Our target is a type VII secretion target protein from Micromonosporaceae. The site is a largely hydrophobic surface formed by helices and a connecting loop, with charged residues scattered along it.

Here is the target sequence: METQVDPAVLDAAAGKCGDLGQRLGQAVAAVQPDSRAAVAGLGSGFLLRSALERVLASRVDEFGKFERYLGKVGEALTATAADYRRSDEVSADRFAFLREG

We start from an 88-residue minibinder with three helices: SIEEEAEKLKERIKEIKTEKDEKAEDIAEEYGLSDEDAKLLKKVIGAIFLLAVAPDIKAFFKQVKKKGASDKEIKDLEERFAKVIEKL

A model of the two together, with the target as the first chain:
Amino acid sequence: METQVDPAVLDAAAGKCGDLGQRLGQAVAAVQPDSRAAVAGLGSGFLLRSALERVLASRVDEFGKFERYLGKVGEALTATAADYRRSDEVSADRFAFLREG
Amino acid sequence: SIEEEAEKLKERIKEIKTEKDEKAEDIAEEYGLSDEDAKLLKKVIGAIFLLAVAPDIKAFFKQVKKKGASDKEIKDLEERFAKVIEKL
């Protein structure tokens, strides 16, 4: 009998973290070349081009941080699932030992 | 008029952002994100959608120049839209 938390549920949640990161990464990759072309096409309007470049760069940077965060959450969920499995094995072994004794 | 076209552009930028904020909320619900993570997602998706307006901004300024706007008028409009963009 496993614990209250099913490790497979934690592993599935880790998979969702990876899936979201991949989905967002594909969306960003599809947009970045068009972004640079559109900004360059605004000509030499210093204030407007500068503002757009700053906002877009900030948002892309925030995506990078978010993508890394999702990776760490997925790793933590996988590690927690492994801990639960190991804890169940230790409890089962102790119970089997005591019954034999 | 130039002022009417400027207001239309501002409204289009606002509509596009609203549309994409709603999409970000749908994705956040799909993946069960916390409120903090949902805020980050909105910013990321919002950046993708700001690109949708860059051609419209370029077209607006091309039209304004074609209609004979002075360098001062163009600079004032650029400052105006820089502020709009920074509030997004």
């Amino acid at each position: 009998m496993e614990t209250q938390v099913d490790p497979a549920v934690l592993d599935a949640a880790a998979g969702k973290c990876g899936d979201l990161g991949q989905r967002l990464g594909q969306a960003v990759a599809a947009v970045q070349p068009d972004s640079r072309a559109a900004v360059a096409g605004l000509g030499s309007g210093f204030l407007l081009r500068s503002a757009l470049e700053r906002v877009l760069a900030s948002r892309v940077d925030e995506f990078g941080k978010f993508e890394r965060y999702l990776g760490k959450v997925g790793e933590a969920l996988t590690a927690t699932a492994a801990d639960y499995r190991r804890s169940d094995e230790v409890s089962a072994d102790r119970f089997a030992f005591l019954r034999e004794g | 008029s130039i002022e009417e076209e400027a207001e239309k552009l501002k409204e289009r930028i606002k509509e596009i952002k609203t549309e994409k904020d709603e999409k970000a909320e749908d994705i956040a619900e799909e993946y069960g994100l916390s409120d903090e993570d949902a805020k980050l997602l909105k910013k990321v998706i919002g950046a993708i959608f700001l690109l949708a307006v860059a051609p419209d901004i370029k077209a607006f300024f091309k039209q304004v120049k074609k209609k004979g706007a002075s360098d001062k008028e163009i600079k004032d409009l650029e400052e105006r839209f820089a502020k709009v963009i920074e509030k997004l």

The binder's first helix lies by target K16 through R23, its second runs across the site, and its third meets the stretch from target L47 to R59. Each candidate is made from the best design so far, which I call the template, and is compared with it. All structures and effects on binding are computed estimates, and none has been checked by experiment.

We begin with K58T+E78R. Binder K58, in the second helix, rests against target G41, and binder E78, in the third, against target L48. The pair is expected to hurt. The model cannot place this candidate reliably, so we have no new contacts to interpret and cannot divide the blame.

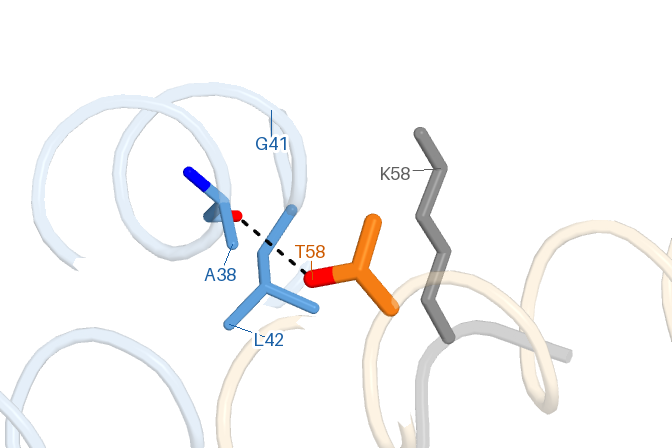
K58T near target A38, G41 and L42, with the old side chain in gray, the new one in orange and target residues in blue. Each close-up shows one of several predicted models, with close polar atoms joined by dashes; some don't hold up in repeat predictions, and the text doesn't count them.

Next comes L40V+K43N, both in the second helix. Binder L40 packs against target F66, while binder K43 only grazes target R59 and E62. The prediction is essentially unchanged, so we keep the template. Valine still reaches F66, and asparagine packs against R59 and E62, hydrogen-bonding to the latter. Binder I85 loses target V55, however, so gains and losses may cancel.

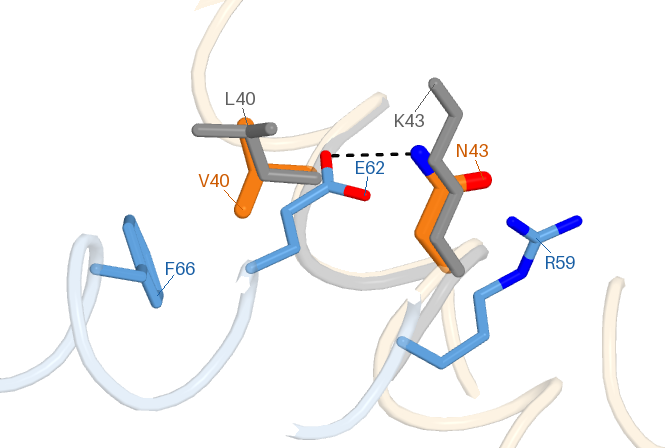
L40V+K43N with target R59, E62 and F66.

Now consider L51A. This second-helix leucine touches target V31, S35 and L56. Trimming it is expected to make little difference, and it is not carried forward. Alanine gives up L56 but keeps the other contacts, and its backbone hydrogen-bonds to S35. Perhaps a close approach of the helix makes up for the missing bulk.

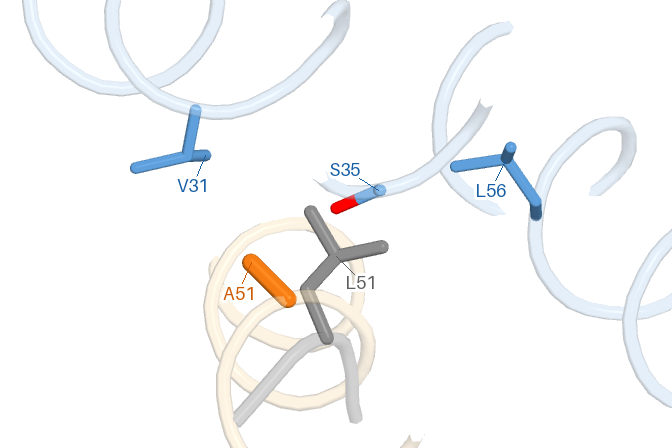
L51A with target V31, S35 and L56.

In L40I+A82F, we change the leucine against target F66 and a third-helix alanine against target L48. This combination is expected to hurt, and no trustworthy arrangement of the complex emerges. A phenyl ring may be too large for the alanine's space, but that is a guess, with the isoleucine changing alongside it.

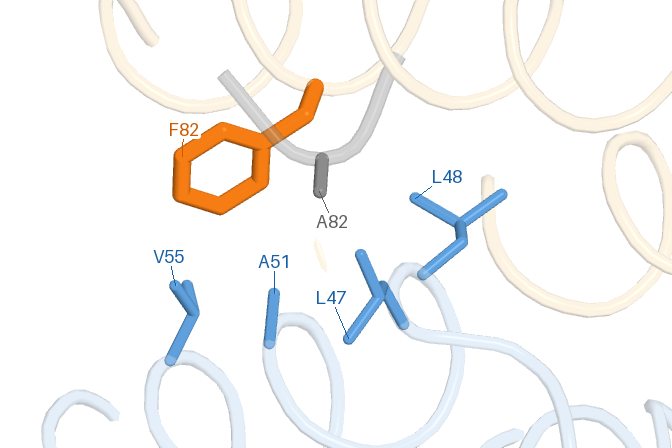
A82F near target L47, L48, A51 and V55.

E78D shortens the glutamate against target L48 by one methylene, keeping its charge. The substitution is expected to help, and this candidate becomes the template. Aspartate packs against target F46 and L47 and hydrogen-bonds to the backbone of L47 and L48. Binder F61 and I74 also gain contact with F46. The target passes from loop to helix here, and the first turn of a helix has unpaired backbone NH groups. The shorter carboxylate probably sits at the right distance to cap them.

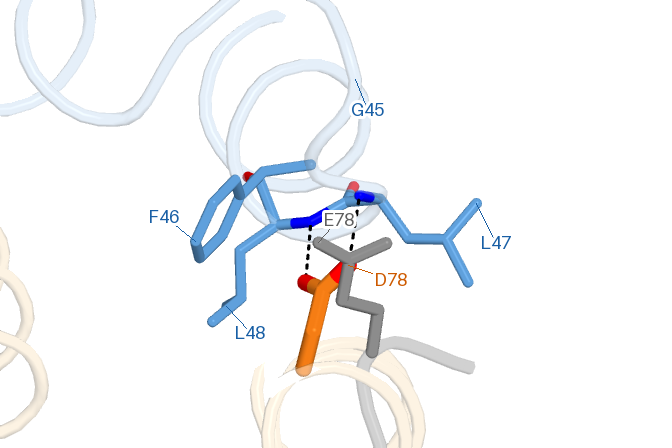
E78D with target G45, F46, L47 and L48.

Nearby, binder F61 in the second helix now lies against target F46 and L48. With F61L, predicted binding holds about level, and the template stays. Leucine retains both partners, suggesting that this spot can use a hydrophobic side chain with or without a ring.

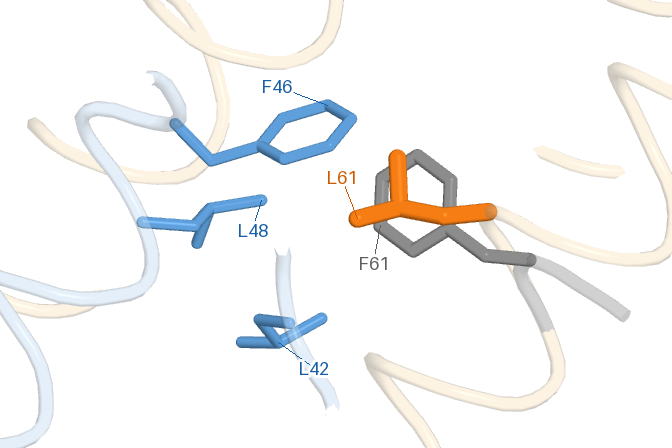
F61L with target L42, F46 and L48.

I57L+D78Q changes a second-helix isoleucine touching target L48 and L52, together with the aspartate bonded to the target backbone. We expect this pair to hurt. Leucine keeps only L52, and glutamine packs against target F46 and L48 without making the backbone hydrogen bonds. Losing the cap is a plausible cause, though the thinner packing at binder position 57 could contribute.

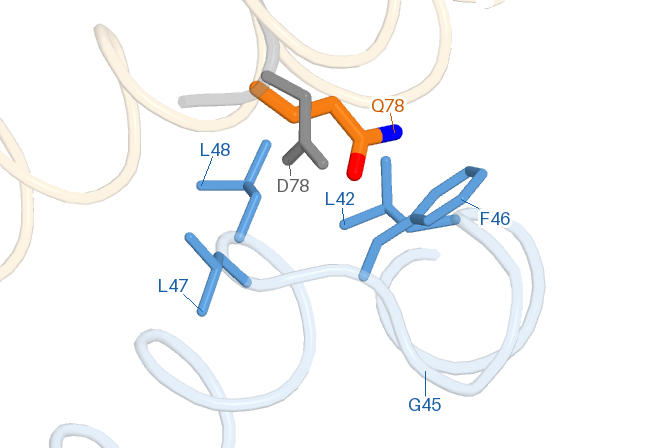
D78Q with target L42, G45, F46, L47 and L48.

What about D78S+A82V? Besides the aspartate, this replaces the binder alanine now tucked against target L47 and L48. The candidate is expected to hurt binding. Serine merely brushes L48, while valine packs against target L48 and A51. Although serine often caps helices, it makes no such bonds here. Binder I85 and E86 also lose contacts, so the larger valine may be nudging the third helix.

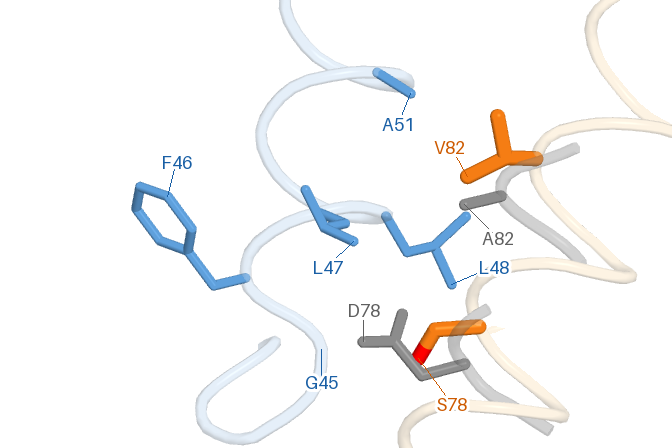
D78S+A82V with target G45, F46, L47, L48 and A51.

K67A removes a second-helix lysine that has no persistent contact with the target. Its expected effect is negligible, and we retain the lysine. Alanine makes no lasting contact either, as we might anticipate for a position away from the interface.

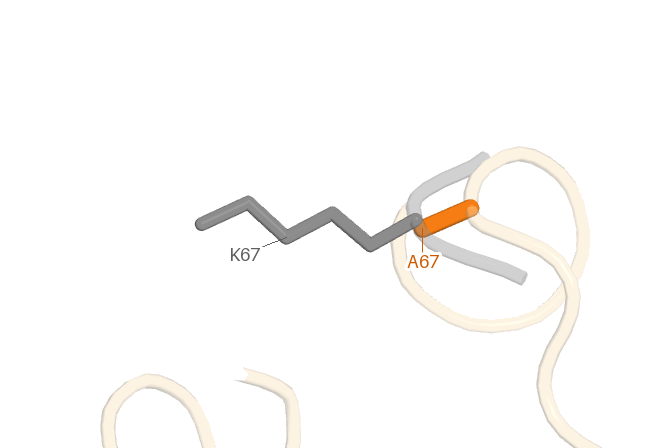
K67A, with no target residue close enough to be drawn.

With I48F+L51A, we redistribute bulk along the second helix. Binder I48 touches target A27 and V28, and binder L51 touches target V31, S35 and L56. Together the substitutions are expected to hurt. Phenylalanine leaves A27 and reaches V28, V31, L56 and target V60, while alanine keeps only S35. Farther off, binder D37 loses its hydrogen bond to target Y69. Since L51A alone was neutral on the earlier template, I suspect the ring, which may shift how the helix sits.

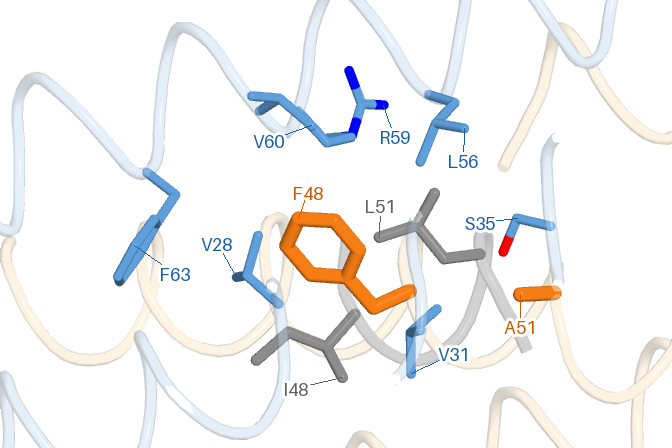
I48F+L51A with target V28, V31, S35, L56, R59, V60 and F63.

I57G strips away the binder side chain that packs against target L48 and L52. This is expected to hurt. Glycine makes only glancing contact with target L42 and L48, and the backbone hydrogen bond from binder L51 to target S35 disappears. The likely cost is an unfilled hydrophobic space, perhaps compounded by glycine's tendency to loosen a helix.

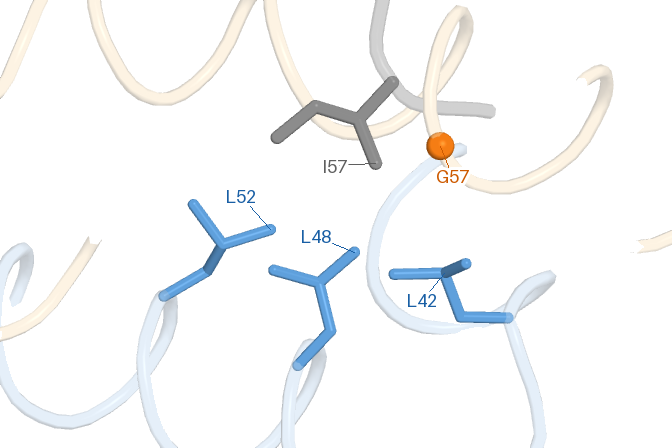
I57G with target L42, L48 and L52.

We turn to Y31A+A54I. Binder Y31, in the first helix, packs against target K16 and L20 and hydrogen-bonds to target D19. Binder A54, in the second, sits against target S35. The pair is expected to hurt badly. The new alanine scarcely reaches K16, isoleucine contacts target A38 and L52, and the salt bridge between binder E30 and target R23 is lost. Removing the tyrosine plausibly unseats the first helix, and isoleucine may crowd the second, but we cannot separate those effects.

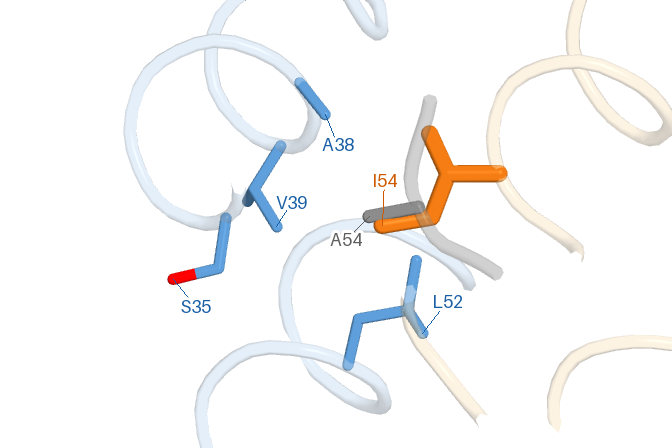
A54I with target S35, A38, V39 and L52.

D78Y puts an aromatic ring in place of the aspartate that bonds to the backbone of target L47 and L48. The change is expected to hurt. Tyrosine packs against target F46 and L48 and finds a hydrogen bond to the backbone of target G43, but the original bonds are gone. Binder F61 also loses F46. As a lone substitution, this supports the idea that aspartate's fit matters more here than added hydrophobic surface.

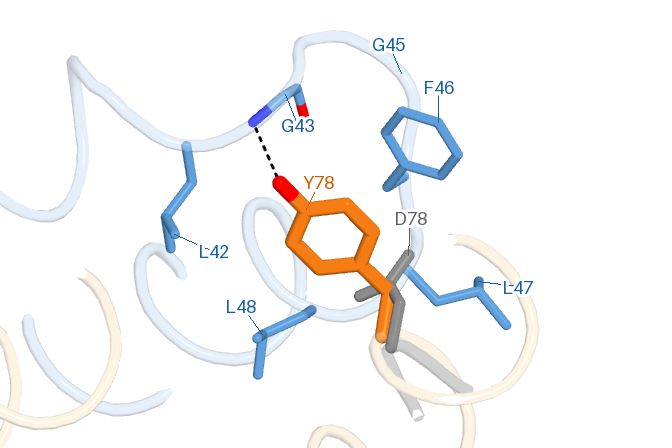
D78Y with target L42, G43, G45, F46, L47 and L48.

Back in the first helix, I27V shortens a side chain lying against target R23. We expect it neither to help nor to hurt appreciably, so isoleucine stays. Valine only skims target L20 and R23, which suggests that the original contact contributes little.

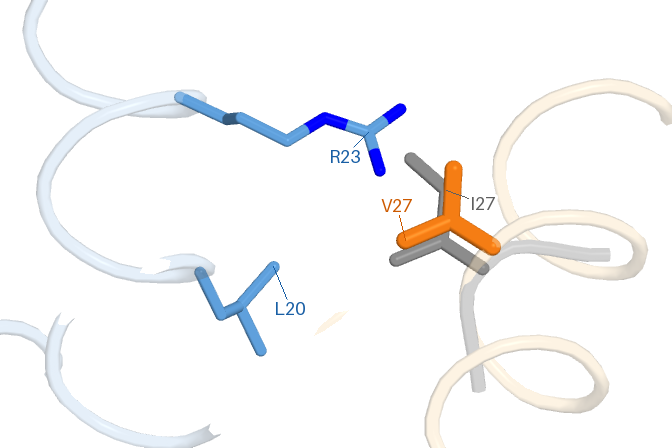
I27V with target L20 and R23.

E86L replaces a third-helix glutamate that packs against target A51 and forms a salt bridge with target R54. The predicted result is about even, leaving the template in place. Leucine keeps the A51 contact without the salt bridge. Such an ion pair may be worth little at the edge of an interface, where water competes for both charges.

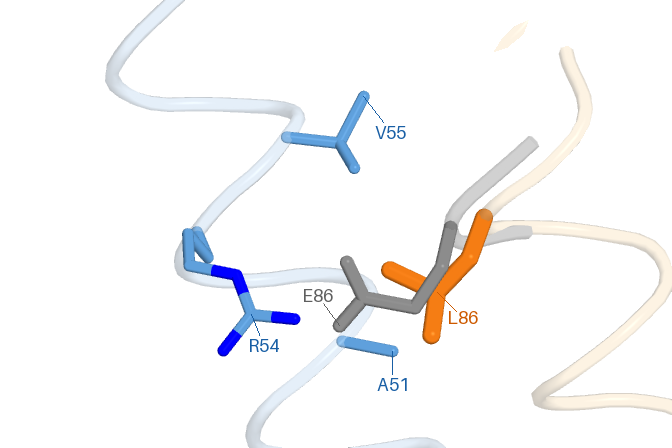
E86L with target A51, R54 and V55.

D37M+A54V makes two second-helix positions more hydrophobic. Binder D37 touches and hydrogen-bonds to target Y69, and binder A54 rests on target S35. These substitutions are expected to hurt. Methionine packs against target F66 and Y69 but loses the hydrogen bond. Valine touches target S35, A38, V39 and L52, while binder P55 loses A38 and binder I57 loses L52. Either the missing bond or crowding by valine could outweigh the added packing.

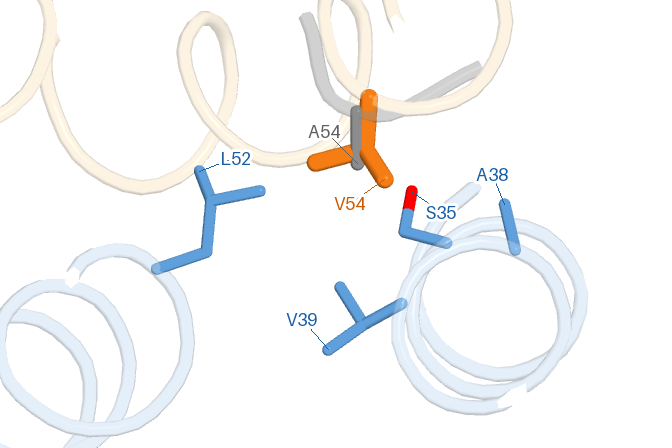
A54V with target S35, A38, V39 and L52.

Now take L40R+F61L, where binder L40 touches target F66 and binder F61 touches target F46 and L48. This combination is expected to help greatly, and it becomes the template. Arginine packs against both F66 and target Y69, the new leucine keeps F46 and L48, and binder L51 gains target V60. Because F61L alone was neutral on the same template, arginine is the likely driver, although it may depend on its partner. Its long chain and flat, charged guanidinium group are well suited to lying against aromatic rings.

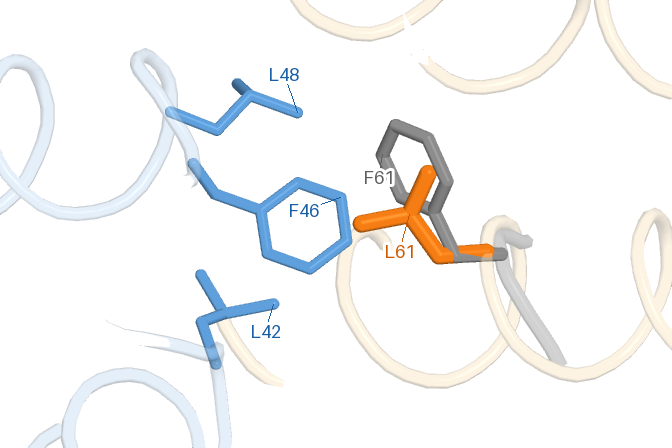
F61L with target L42, F46 and L48.

The best design overall therefore carries L40R+F61L+E78D. It is predicted to bind far better than the starting design, and its interface is modeled with confidence.

Here is its sequence: SIEEEAEKLKERIKEIKTEKDEKAEDIAEEYGLSDEDAKRLKKVIGAIFLLAVAPDIKAFLKQVKKKGASDKEIKDLDERFAKVIEKL

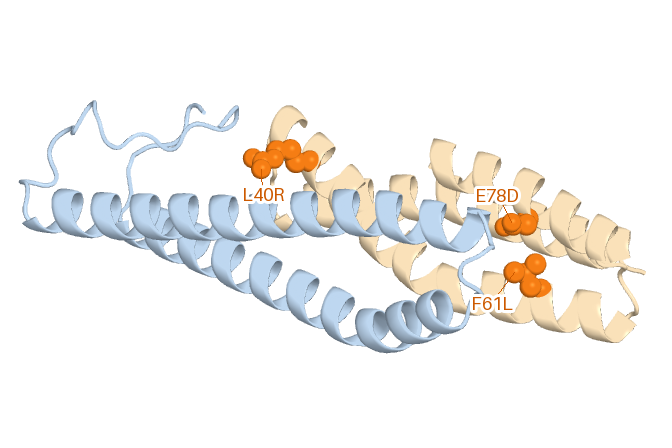
The whole final complex, with the target in pale blue, the binder in pale orange and the side chains that differ from the start as orange spheres.

So what does this target want from a binder? The predictions favor a hydrophobic middle with well-placed polar groups on either side. On one side, they favor aspartate at binder position 78, bonded to the backbone of target L47 and L48. Designs with glutamate, glutamine, serine, tyrosine or arginine there all compare poorly, though some carry a second substitution. On the other side, they favor arginine at binder position 40, against target F66 and Y69, seen here together with leucine at 61.

Between them, binder V44, I48, L50, L51 and I57 cover the target's hydrophobic surface. The predictions favor keeping a substantial nonpolar side chain at binder position 57, while 61 accepts leucine or phenylalanine and 51 tolerated alanine in the starting design. Binder Y31 and D37, which hydrogen-bond to target D19 and Y69, also look worth keeping, though neither was changed alone. Binder positions 27, 67 and 86 appear more forgiving.

What the predictions suggest avoiding is glycine at binder position 57, loss of the aspartate's backbone bonds, and extra bulk where the fit is already close. Every candidate that enlarges binder I48, A54 or A82 is expected to hurt, always alongside another substitution, so the cautious choice is to keep isoleucine at 48 and alanine at 54 and 82.